# Side-chain preferences of a minibinder against a plastocyanin-like domain

The starting design is an 83-residue minibinder that lays its first strand along a plastocyanin-like domain-containing protein from Betaproteobacteria. The target sequence may represent a single domain of that protein.

Target: MGQMRFLINGRTFRMDEIAFDVKRGAVEIWSISNPTLGMPHPMHIHGFSFQVLERIGSPPQVAATARFGQGRTVSDLGWKDTVLVWPGETVRVAIDFAHDYPGDQTYVFHCHNLEHEDGGMMINFRVQT

Starting design: ERELVLQMQMESRARLDPDGTLRDLDSDTTVRFPAGADAADVIDAAGEFRFTIRRDPDDPRVLHSVARDRATGGRELVRFTLV

Predicted complex (target, then binder):
Amino acid sequence: MGQMRFLINGRTFRMDEIAFDVKRGAVEIWSISNPTLGMPHPMHIHGFSFQVLERIGSPPQVAATARFGQGRTVSDLGWKDTVLVWPGETVRVAIDFAHDYPGDQTYVFHCHNLEHEDGGMMINFRVQT
Amino acid sequence: ERELVLQMQMESRARLDPDGTLRDLDSDTTVRFPAGADAADVIDAAGEFRFTIRRDPDDPRVLHSVARDRATGGRELVRFTLV
């Protein structure tokens, strides 16, 4: 049996790598895509909450329950720190990067499936003052 | 707006014989990959799914199996390491 690699933007997690910087206090839109066949990824952000703006390309079983505009389901409503991204789907989220800590801080974004996280579906990002 | 693309890639050990047979040692299957080729197209046994095996441009011991997916123009399925 082969081994599975897990990637975000073509890279597996490295502890000494910052994937990108975000400005403290900014509101960013992240488009999270799962073009991979076979399985959903519950994506989790540390330190912040987001609102789901839109689901694009949802599988039929998800689309059939999307009753809240822009492809959103009831479970998408409100402030969240985790969102399930289905195969073939793009989920757009708005994240509020407000925090009170002084200086730059490093946070993680990762698949909340333990095997996928351990397999490298995780990034560090930095929130800059 | 920031884009985050989630991917899974299978890694397998493989052996490329001089006669152009690529053997996936972890699944015990074989495909044609002619000696000296940079890429070869393969249709699976069911005839429904097509993929391309491409040689890594920087590492001669690595081959990539890439799906011919209409939506993405190609998605890596397997990363072969030649042993």
């Amino acid at each position: 049996m082969g081994q599975m690699r897990f990637l975000i933007n073509g890279r597996t997690f490295r502890m000494d790598e910052i994937a990108f910087d975000v400005k403290r206090g900014a509101v960013e839109i992240w488009s999270i895509s799962n073009p991979t066949l076979g399985m959903p990824h519950p994506m989790h952000i540390h330190g912040f909450s987001f609102q789901v703006l839109e689901r694009i390309g949802s599988p039929p079983q998800v689309a059939a329950t999307a009753r809240f505009g822009q492809g959103r389901t009831v479970s998408d409503l409100g402030w969240k720190d985790t969102v399930l991204v289905w195969p073939g789907e793009t989920v757009r989220v708005a994240i509020d990067f407000a925090h009170d800590y002084p200086g730059d801080q490093t946070y993680v974004f990762h698949c909340h499936n333990l095997e996928h996280e351990d397999g490298g579906m995780m990034i560090n990002f930095r929130v800059q003052t | 707006e920031r884009e985050l693309v989630l991917q899974m890639q299978m890694e397998s050990r493989a052996r490329l014989d001089p006669d152009g047979t690529l053997r996936d040692l972890d699944s015990d299957t074989t495909v044609r990959f002619p000696a000296g080729a940079d890429a070869a197209d393969v249709i699976d046994a069911a005839g429904e799914f097509r993929f391309t095996i491409r040689r890594d441009p920087d590492d001669p011991r690595v081959l990539h199996s890439v799906a011919r997916d209409r939506a993405t123009g190609g998605r890596e399925l397997v990363r072969f390491t030649l042993v």

All structures and outcomes described here reflect a computational prediction of the interface, not a laboratory measurement.

The binder's first strand pairs through backbone hydrogen bonds with two target segments, Ile29 to Ser33 and Gln3 to Asn9. At the binder's N-terminus, Glu1 and Arg2 form salt bridges with target Arg92 and Glu28, respectively. Binder Leu4, Leu6 and Met8 rest against largely hydrophobic surfaces, and binder Glu11 pairs with target Arg5. Outside this strand, binder Asp26 meets the target's N-terminus and binder Arg75 reaches the target loop at Pro35. Every mutation below is made in the binder, and each candidate is compared with the best design so far.

## 1. Q9L and M10V

Together, Q9L and M10V are predicted to be tolerated, with no clear change in binding. Binder Leu9 loses the glutamine's side-chain hydrogen bond to target Arg5, but keeps the backbone pairing and lies against target Arg5 and Leu7. Binder Val10 stays beside target Gly2 and exchanges target Gln3 for Met4. The gains may simply offset the losses, and the starting design is retained.

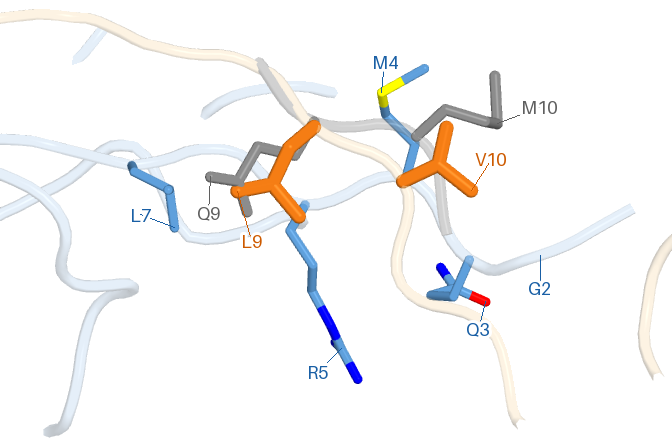
Q9L and M10V near target Gly2, Met4, Arg5 and Leu7, with old side chains in gray, new ones in orange and target residues in blue. In every panel, a dashed line is a polar contact in that particular model; the text goes by what most predictions agree on, which may be fewer bonds.

## 2. L4M, V5R and L6A

The combination of L4M, V5R and L6A is expected to hurt binding severely and is discarded. The original leucines contact a broad surface that includes target Ile8, Trp30, Ile32 and Met43, while binder Val5 touches target Pro35. The candidate cannot be placed reliably on the target. Altering three consecutive residues may unsettle the strand pairing, but no single mutation can be blamed.

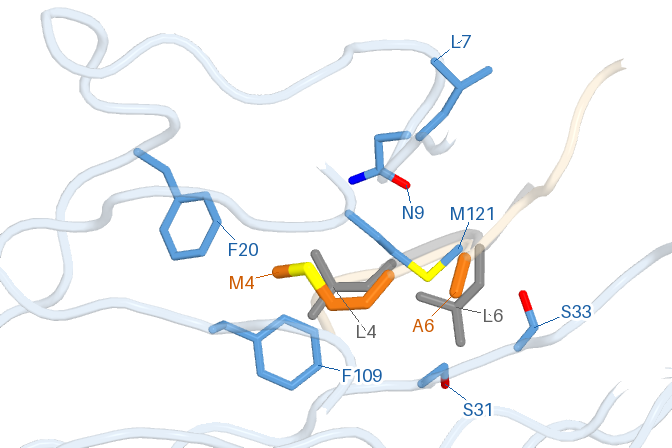
L4M and L6A among target Phe20, Ser31, Ser33, Phe109 and Met121.

## 3. D26E

D26E is predicted to impair binding, so the aspartate stays. Binder Asp26 lies in a loop against target Met1 and Gly2, with a backbone hydrogen bond to the former. Glutamate keeps the charge and adds a methylene group, which may fit this loop less well, although there is no dependable model of the complex to confirm it.

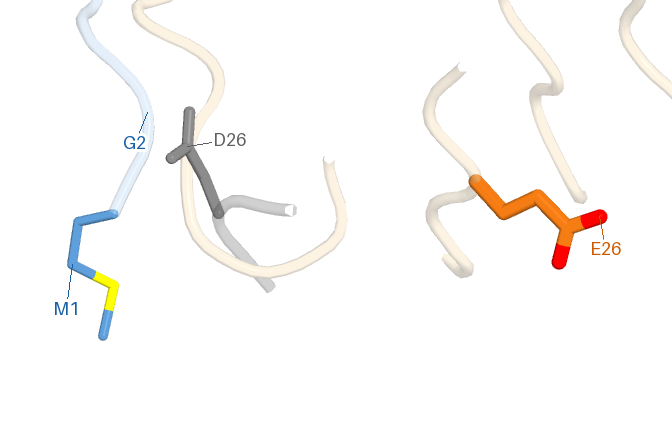
D26E overlaid on the earlier design's pose, beside target Met1 and Gly2.

## 4. R2M, L4W and E11K

A candidate carrying R2M, L4W and E11K is predicted to be strongly damaging and is dropped. The mutations remove the charge that pairs with target Glu28, reverse the one facing target Arg5, and put a bulky indole where binder Leu4 meets target Phe20, Trp30 and Phe109. Lost charge pairing and crowding are both plausible causes, but the bound arrangement is too uncertain to distinguish them.

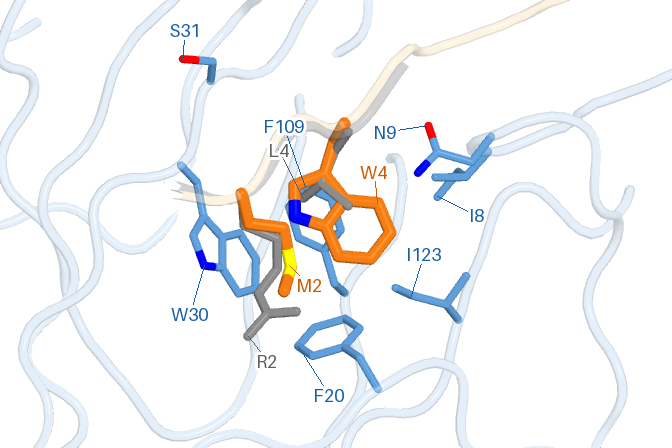
L4W and R2M with target Ile8, Phe20, Trp30 and Phe109.

## 5. L6V

On its own, L6V is expected to hurt binding, and it is not kept. Binder Leu6 reaches from the paired strand toward target Ile8, Ile32, His41, Met43 and Met121. Valine is shorter and branches next to the backbone, so both reach and shape change. No trustworthy placement emerges to show which matters.

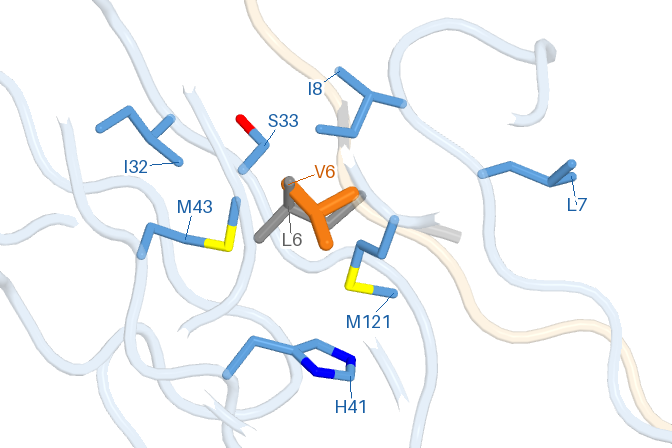
L6V facing target Ile8, Ile32, His41, Met43 and Met121.

## 6. R2S, S12G and T72I

R2S, S12G and T72I are together predicted to impair binding greatly, and none is carried forward. Binder Arg2 lies against target Phe20 and Trp30, bonds to the backbone of target Asp21 and pairs with target Glu28. Binder Ser12 only grazes the target, and binder Thr72 makes no lasting contact. The candidate's position is unresolved. Loss of the arginine is a natural suspect, though the other mutations could disturb the binder's own fold.

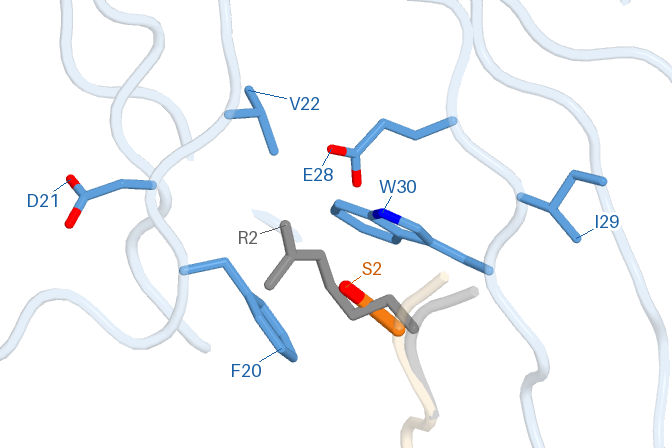
R2S beside target Phe20, Asp21, Glu28 and Trp30.

## 7. L6A

L6A is predicted to be tolerated, leaving the starting design as the best so far. Binder Ala6 keeps the backbone bond to target Ser33 and still touches target Met43 and Met121, while giving up leucine's other contacts. Elsewhere, binder Gln7 gains contact with target Pro35 and binder Met10 with target Met4. Since the smaller alanine is accepted, valine's difficulty probably lies in its branched shape more than its size.

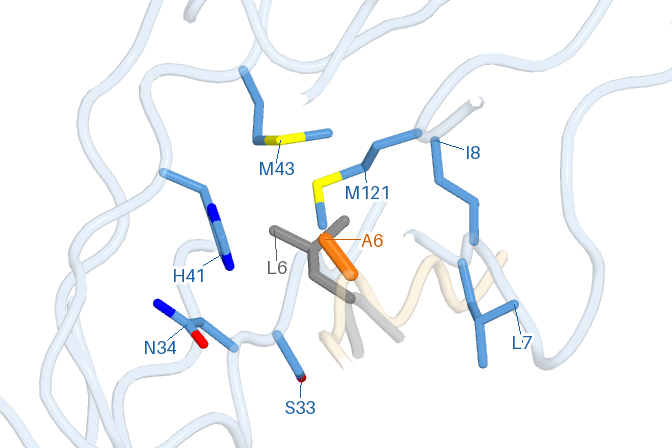
L6A with target Ile8, Ser33, His41, Met43 and Met121.

## 8. L6V and R75N

Pairing L6V with R75N is predicted to be damaging, and both are set aside. Binder Arg75, in the seventh strand, originally donates a hydrogen bond to the backbone of target Pro35. What asparagine does there is unknown, because the complex is not modelled with confidence. L6V is already unfavorable alone, so the result says little about position 75.

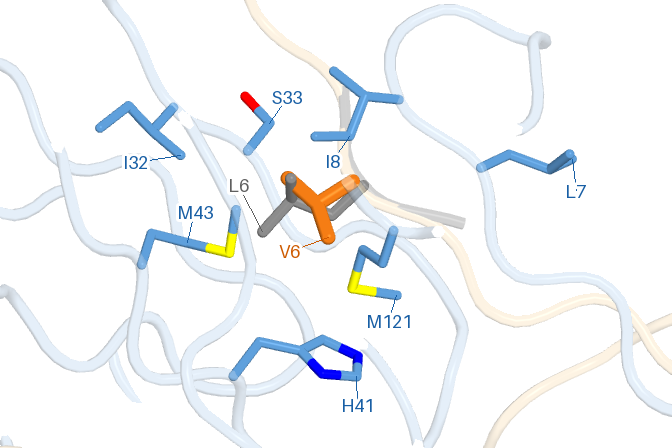
L6V near target Ile32, Ser33, His41 and Met43.

## 9. R75Q

R75Q is predicted to improve binding, and this candidate becomes the best design so far. Where arginine offers a hydrogen bond to the backbone of target Pro35, binder Gln75 pairs its own backbone with target Pro35 and Leu37 and rests against target Pro35 and Thr36. The shorter, neutral side chain seems to let the seventh strand settle against this target loop.

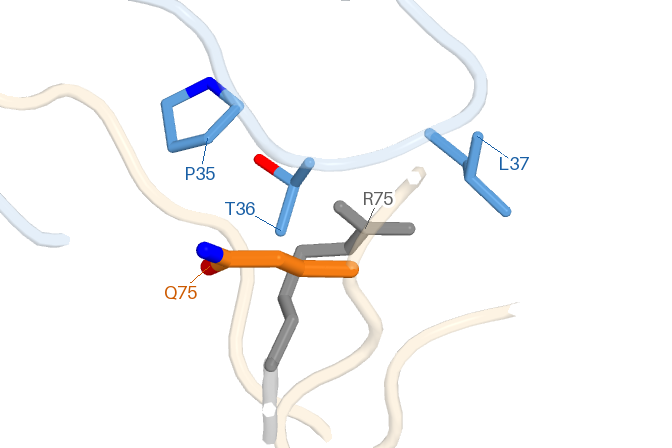
R75Q alongside target Pro35, Thr36 and Leu37.

## 10. M8D

Added to R75Q, M8D is expected to help and is carried forward. Binder Met8 lies among target Met4, Phe6, Met39 and His41. Aspartate keeps the Phe6 contact and forms hydrogen bonds with target His41 and the backbone of target Met39, while its own backbone bonds to target Thr36. Binder Glu76 also comes to touch target Leu37. This partly hydrophobic site apparently offers polar partners that methionine leaves unused.

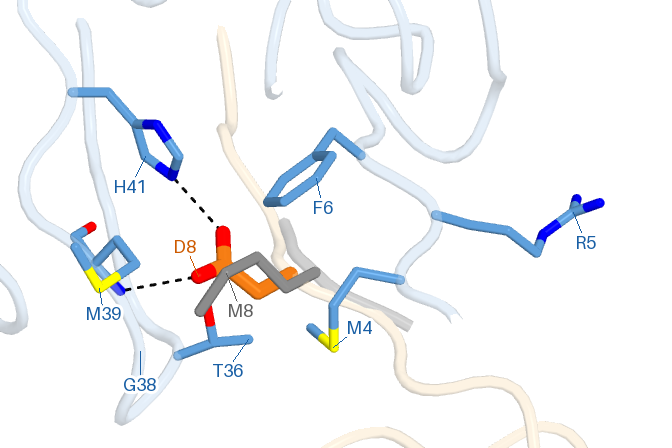
M8D among target Met4, Phe6, Thr36, Met39 and His41.

## 11. R2T and D8L

R2T with D8L is predicted to impair binding and is not adopted. Binder Thr2 preserves the backbone pairing and aromatic contacts, but a hydrogen bond replaces the salt bridge to target Glu28, and the bond to target Asp21 disappears. Binder Leu8 touches target Met4 and Phe6 without any of aspartate's hydrogen bonds. Either loss of polar interactions could contribute.

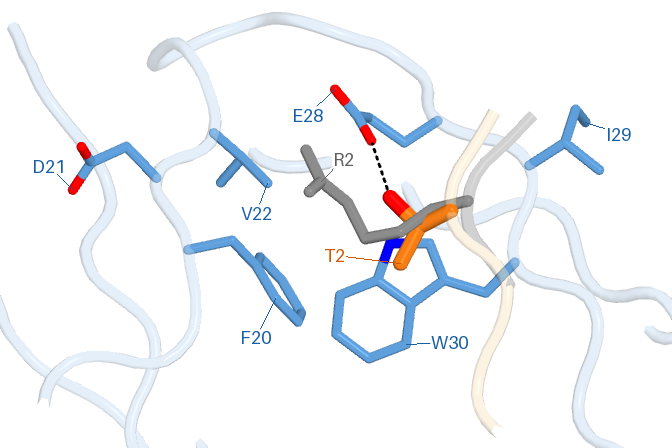
R2T next to target Phe20, Asp21, Glu28 and Trp30.

## 12. L6E and Q9Y

The mutations L6E and Q9Y are jointly expected to hurt, so the best design so far stands. Binder Glu6 retains many of leucine's neighbors, but brings a charge beside target Met43 and Met121, where shedding water is probably costly. Binder Tyr9 lacks the side-chain hydrogen bond to target Arg5, and binder Asp8 loses its bonds to target Thr36 and Met39. The two mutations' effects cannot be separated.

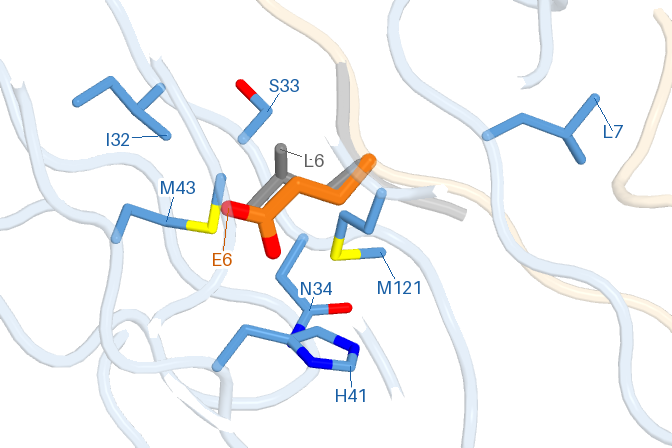
L6E with target Ser33, Asn34, His41, Met43 and Met121.

## 13. L6F, E11K and L77F

In combination, L6F, E11K and L77F are predicted to be highly damaging and are rejected. Both rings find additional partners, binder Phe6 reaching target Phe109 and binder Phe77 reaching target Pro35. However, binder Lys11 replaces the salt bridge to target Arg5 with a like charge, and binder Asp8 loses its bond to target Met39. Repulsion or strain from the larger rings may outweigh the added contact.

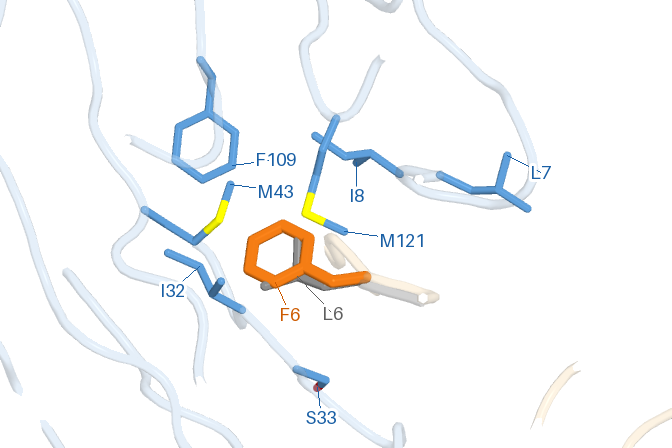
L6F among target Ile8, Ile32, Met43, Phe109 and Met121.

## 14. E1D

E1D is predicted to impair binding sharply, and glutamate is retained. Binder Asp1 still touches target Ile29 and pairs with target Arg92, so the local contacts do not explain the size of the effect. Farther away, binder Gln75 loses its backbone bonds to target Pro35 and Leu37, and binder Asp8 its bond to target Thr36. Holding the salt bridge with a shorter side chain may shift the whole binder, though this is tentative.

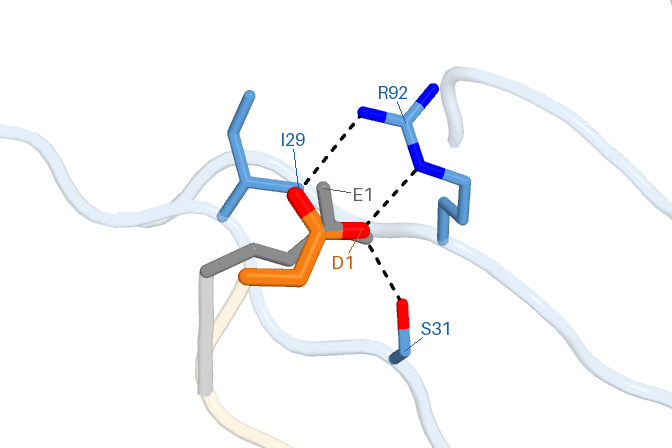
E1D beside target Ile29, Ser31 and Arg92.

## 15. L4V, M10L and S12T

The set L4V, M10L and S12T is predicted to be advantageous and joins R75Q and M8D in the best design so far. Binder Val4 keeps its backbone pairing and its contact with target Trp30 and Ile32, but withdraws from target Phe20. Binder Leu10 touches target Gly2 as well as Met4, while position 12 remains without a stable partner. The salt bridge from binder Glu11 to target Arg5 is lost. These contacts do not readily explain the gain, which belongs to the mutations as a group.

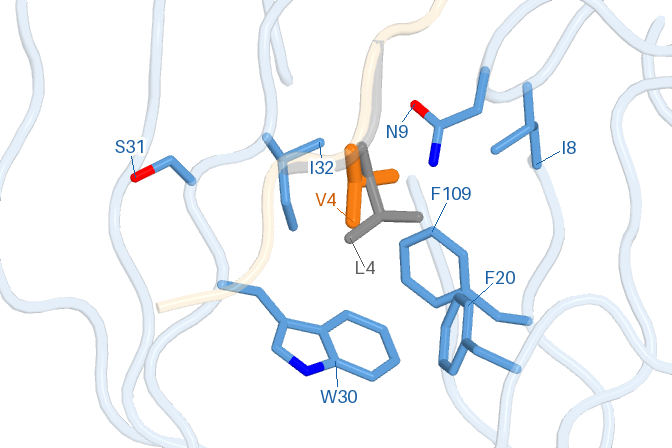
L4V facing target Phe20, Trp30, Ile32 and Phe109.

## 16. R2T

Made alone, R2T is expected to hurt binding, so arginine remains. Binder Thr2 maintains the strand pairing and still meets target Phe20 and Trp30, but loses the links to target Glu28 and Asp21. The return of the salt bridge between binder Glu11 and target Arg5 does not compensate. Arginine's value therefore seems to lie in its long reach and charged tip.

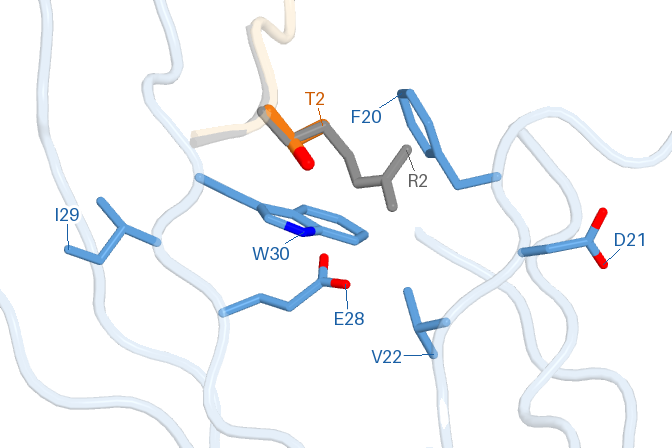
R2T with target Phe20, Asp21, Glu28, Ile29 and Trp30.

## 17. Q9L and E76L

Q9L and E76L together are predicted to improve binding, and both are kept. Binder Leu9 gives up a side-chain hydrogen bond but stays against target Arg5 and Leu7. Binder Leu76 offers target Leu37 a hydrophobic neighbor in place of a charged one, and binder Gln7 gains a bond to the backbone of target Gly10. The neutral result for Q9L with M10V hints that E76L matters more, but neither mutation is tested alone.

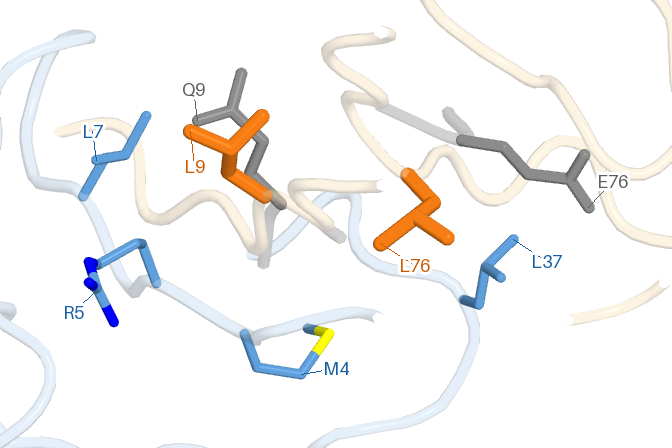
Q9L and E76L near target Met4, Arg5, Leu7 and Leu37.

## 18. E3V, V4L and D8R

Introducing E3V, V4L and D8R is expected to hurt greatly, and the candidate is discarded. Binder Val3 preserves the backbone bond to target Asn9, and Leu4 restores a residue present in earlier designs. Binder Arg8 bonds to the backbone of target Leu37 but loses aspartate's hydrogen bond to target His41. A long, positive side chain may suit that site poorly, although its effect is not isolated.

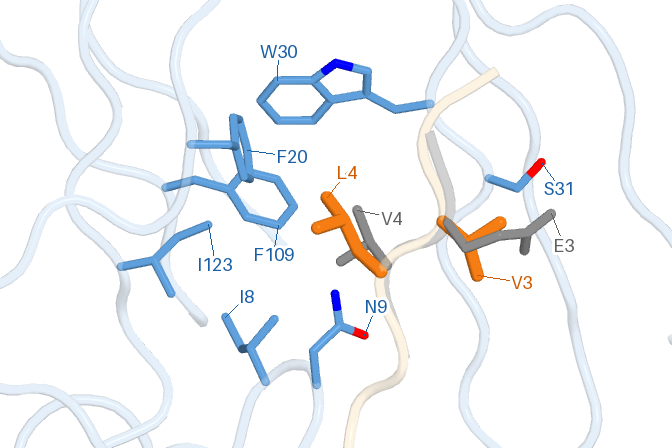
V4L and E3V with target Ile8, Asn9, Phe20, Trp30 and Phe109.

## The final design and what the target favors

Candidate 17 is the best design overall, with predicted binding far better than that of the starting design and a confidently modelled interface. It carries L4V, M8D, Q9L, M10L, S12T, R75Q and E76L.

Final design: EREVVLQDLLETRARLDPDGTLRDLDSDTTVRFPAGADAADVIDAAGEFRFTIRRDPDDPRVLHSVARDRATGGQLLVRFTLV

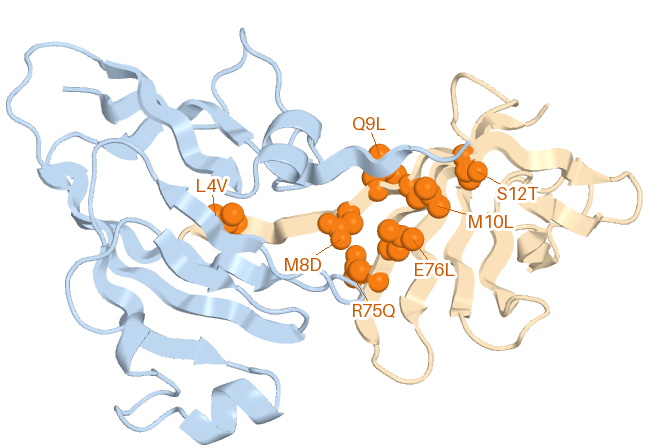
The final complex, with the target in pale blue, the binder in pale orange and side chains that differ from the start as orange spheres.

The predictions favor a binder whose first strand pairs with both target segments and is anchored by long, charged side chains: glutamate at position 1 for target Arg92, and arginine at position 2 for target Glu28 and the Asp21 backbone. Along the strand they favor modest hydrophobic residues, with valine at position 4 and leucine at 6, 9 and 10, although the choices at 4, 9 and 10 rest on combined mutations. Position 6 also accepts alanine. Position 8 does best with aspartate, which can bond to target His41. Against the target loop from Pro35 to Leu37, the preferred residues are glutamine at binder position 75 and, less certainly, leucine at 76.

The predictions argue most directly against shortening binder Glu1, replacing Arg2 with threonine, placing valine at position 6 or lengthening Asp26. On the weaker evidence of combined mutations, they also discourage large aromatic rings at positions 4 and 6, a negative charge at 6, leucine or arginine at 8, and lysine at 11 opposite target Arg5.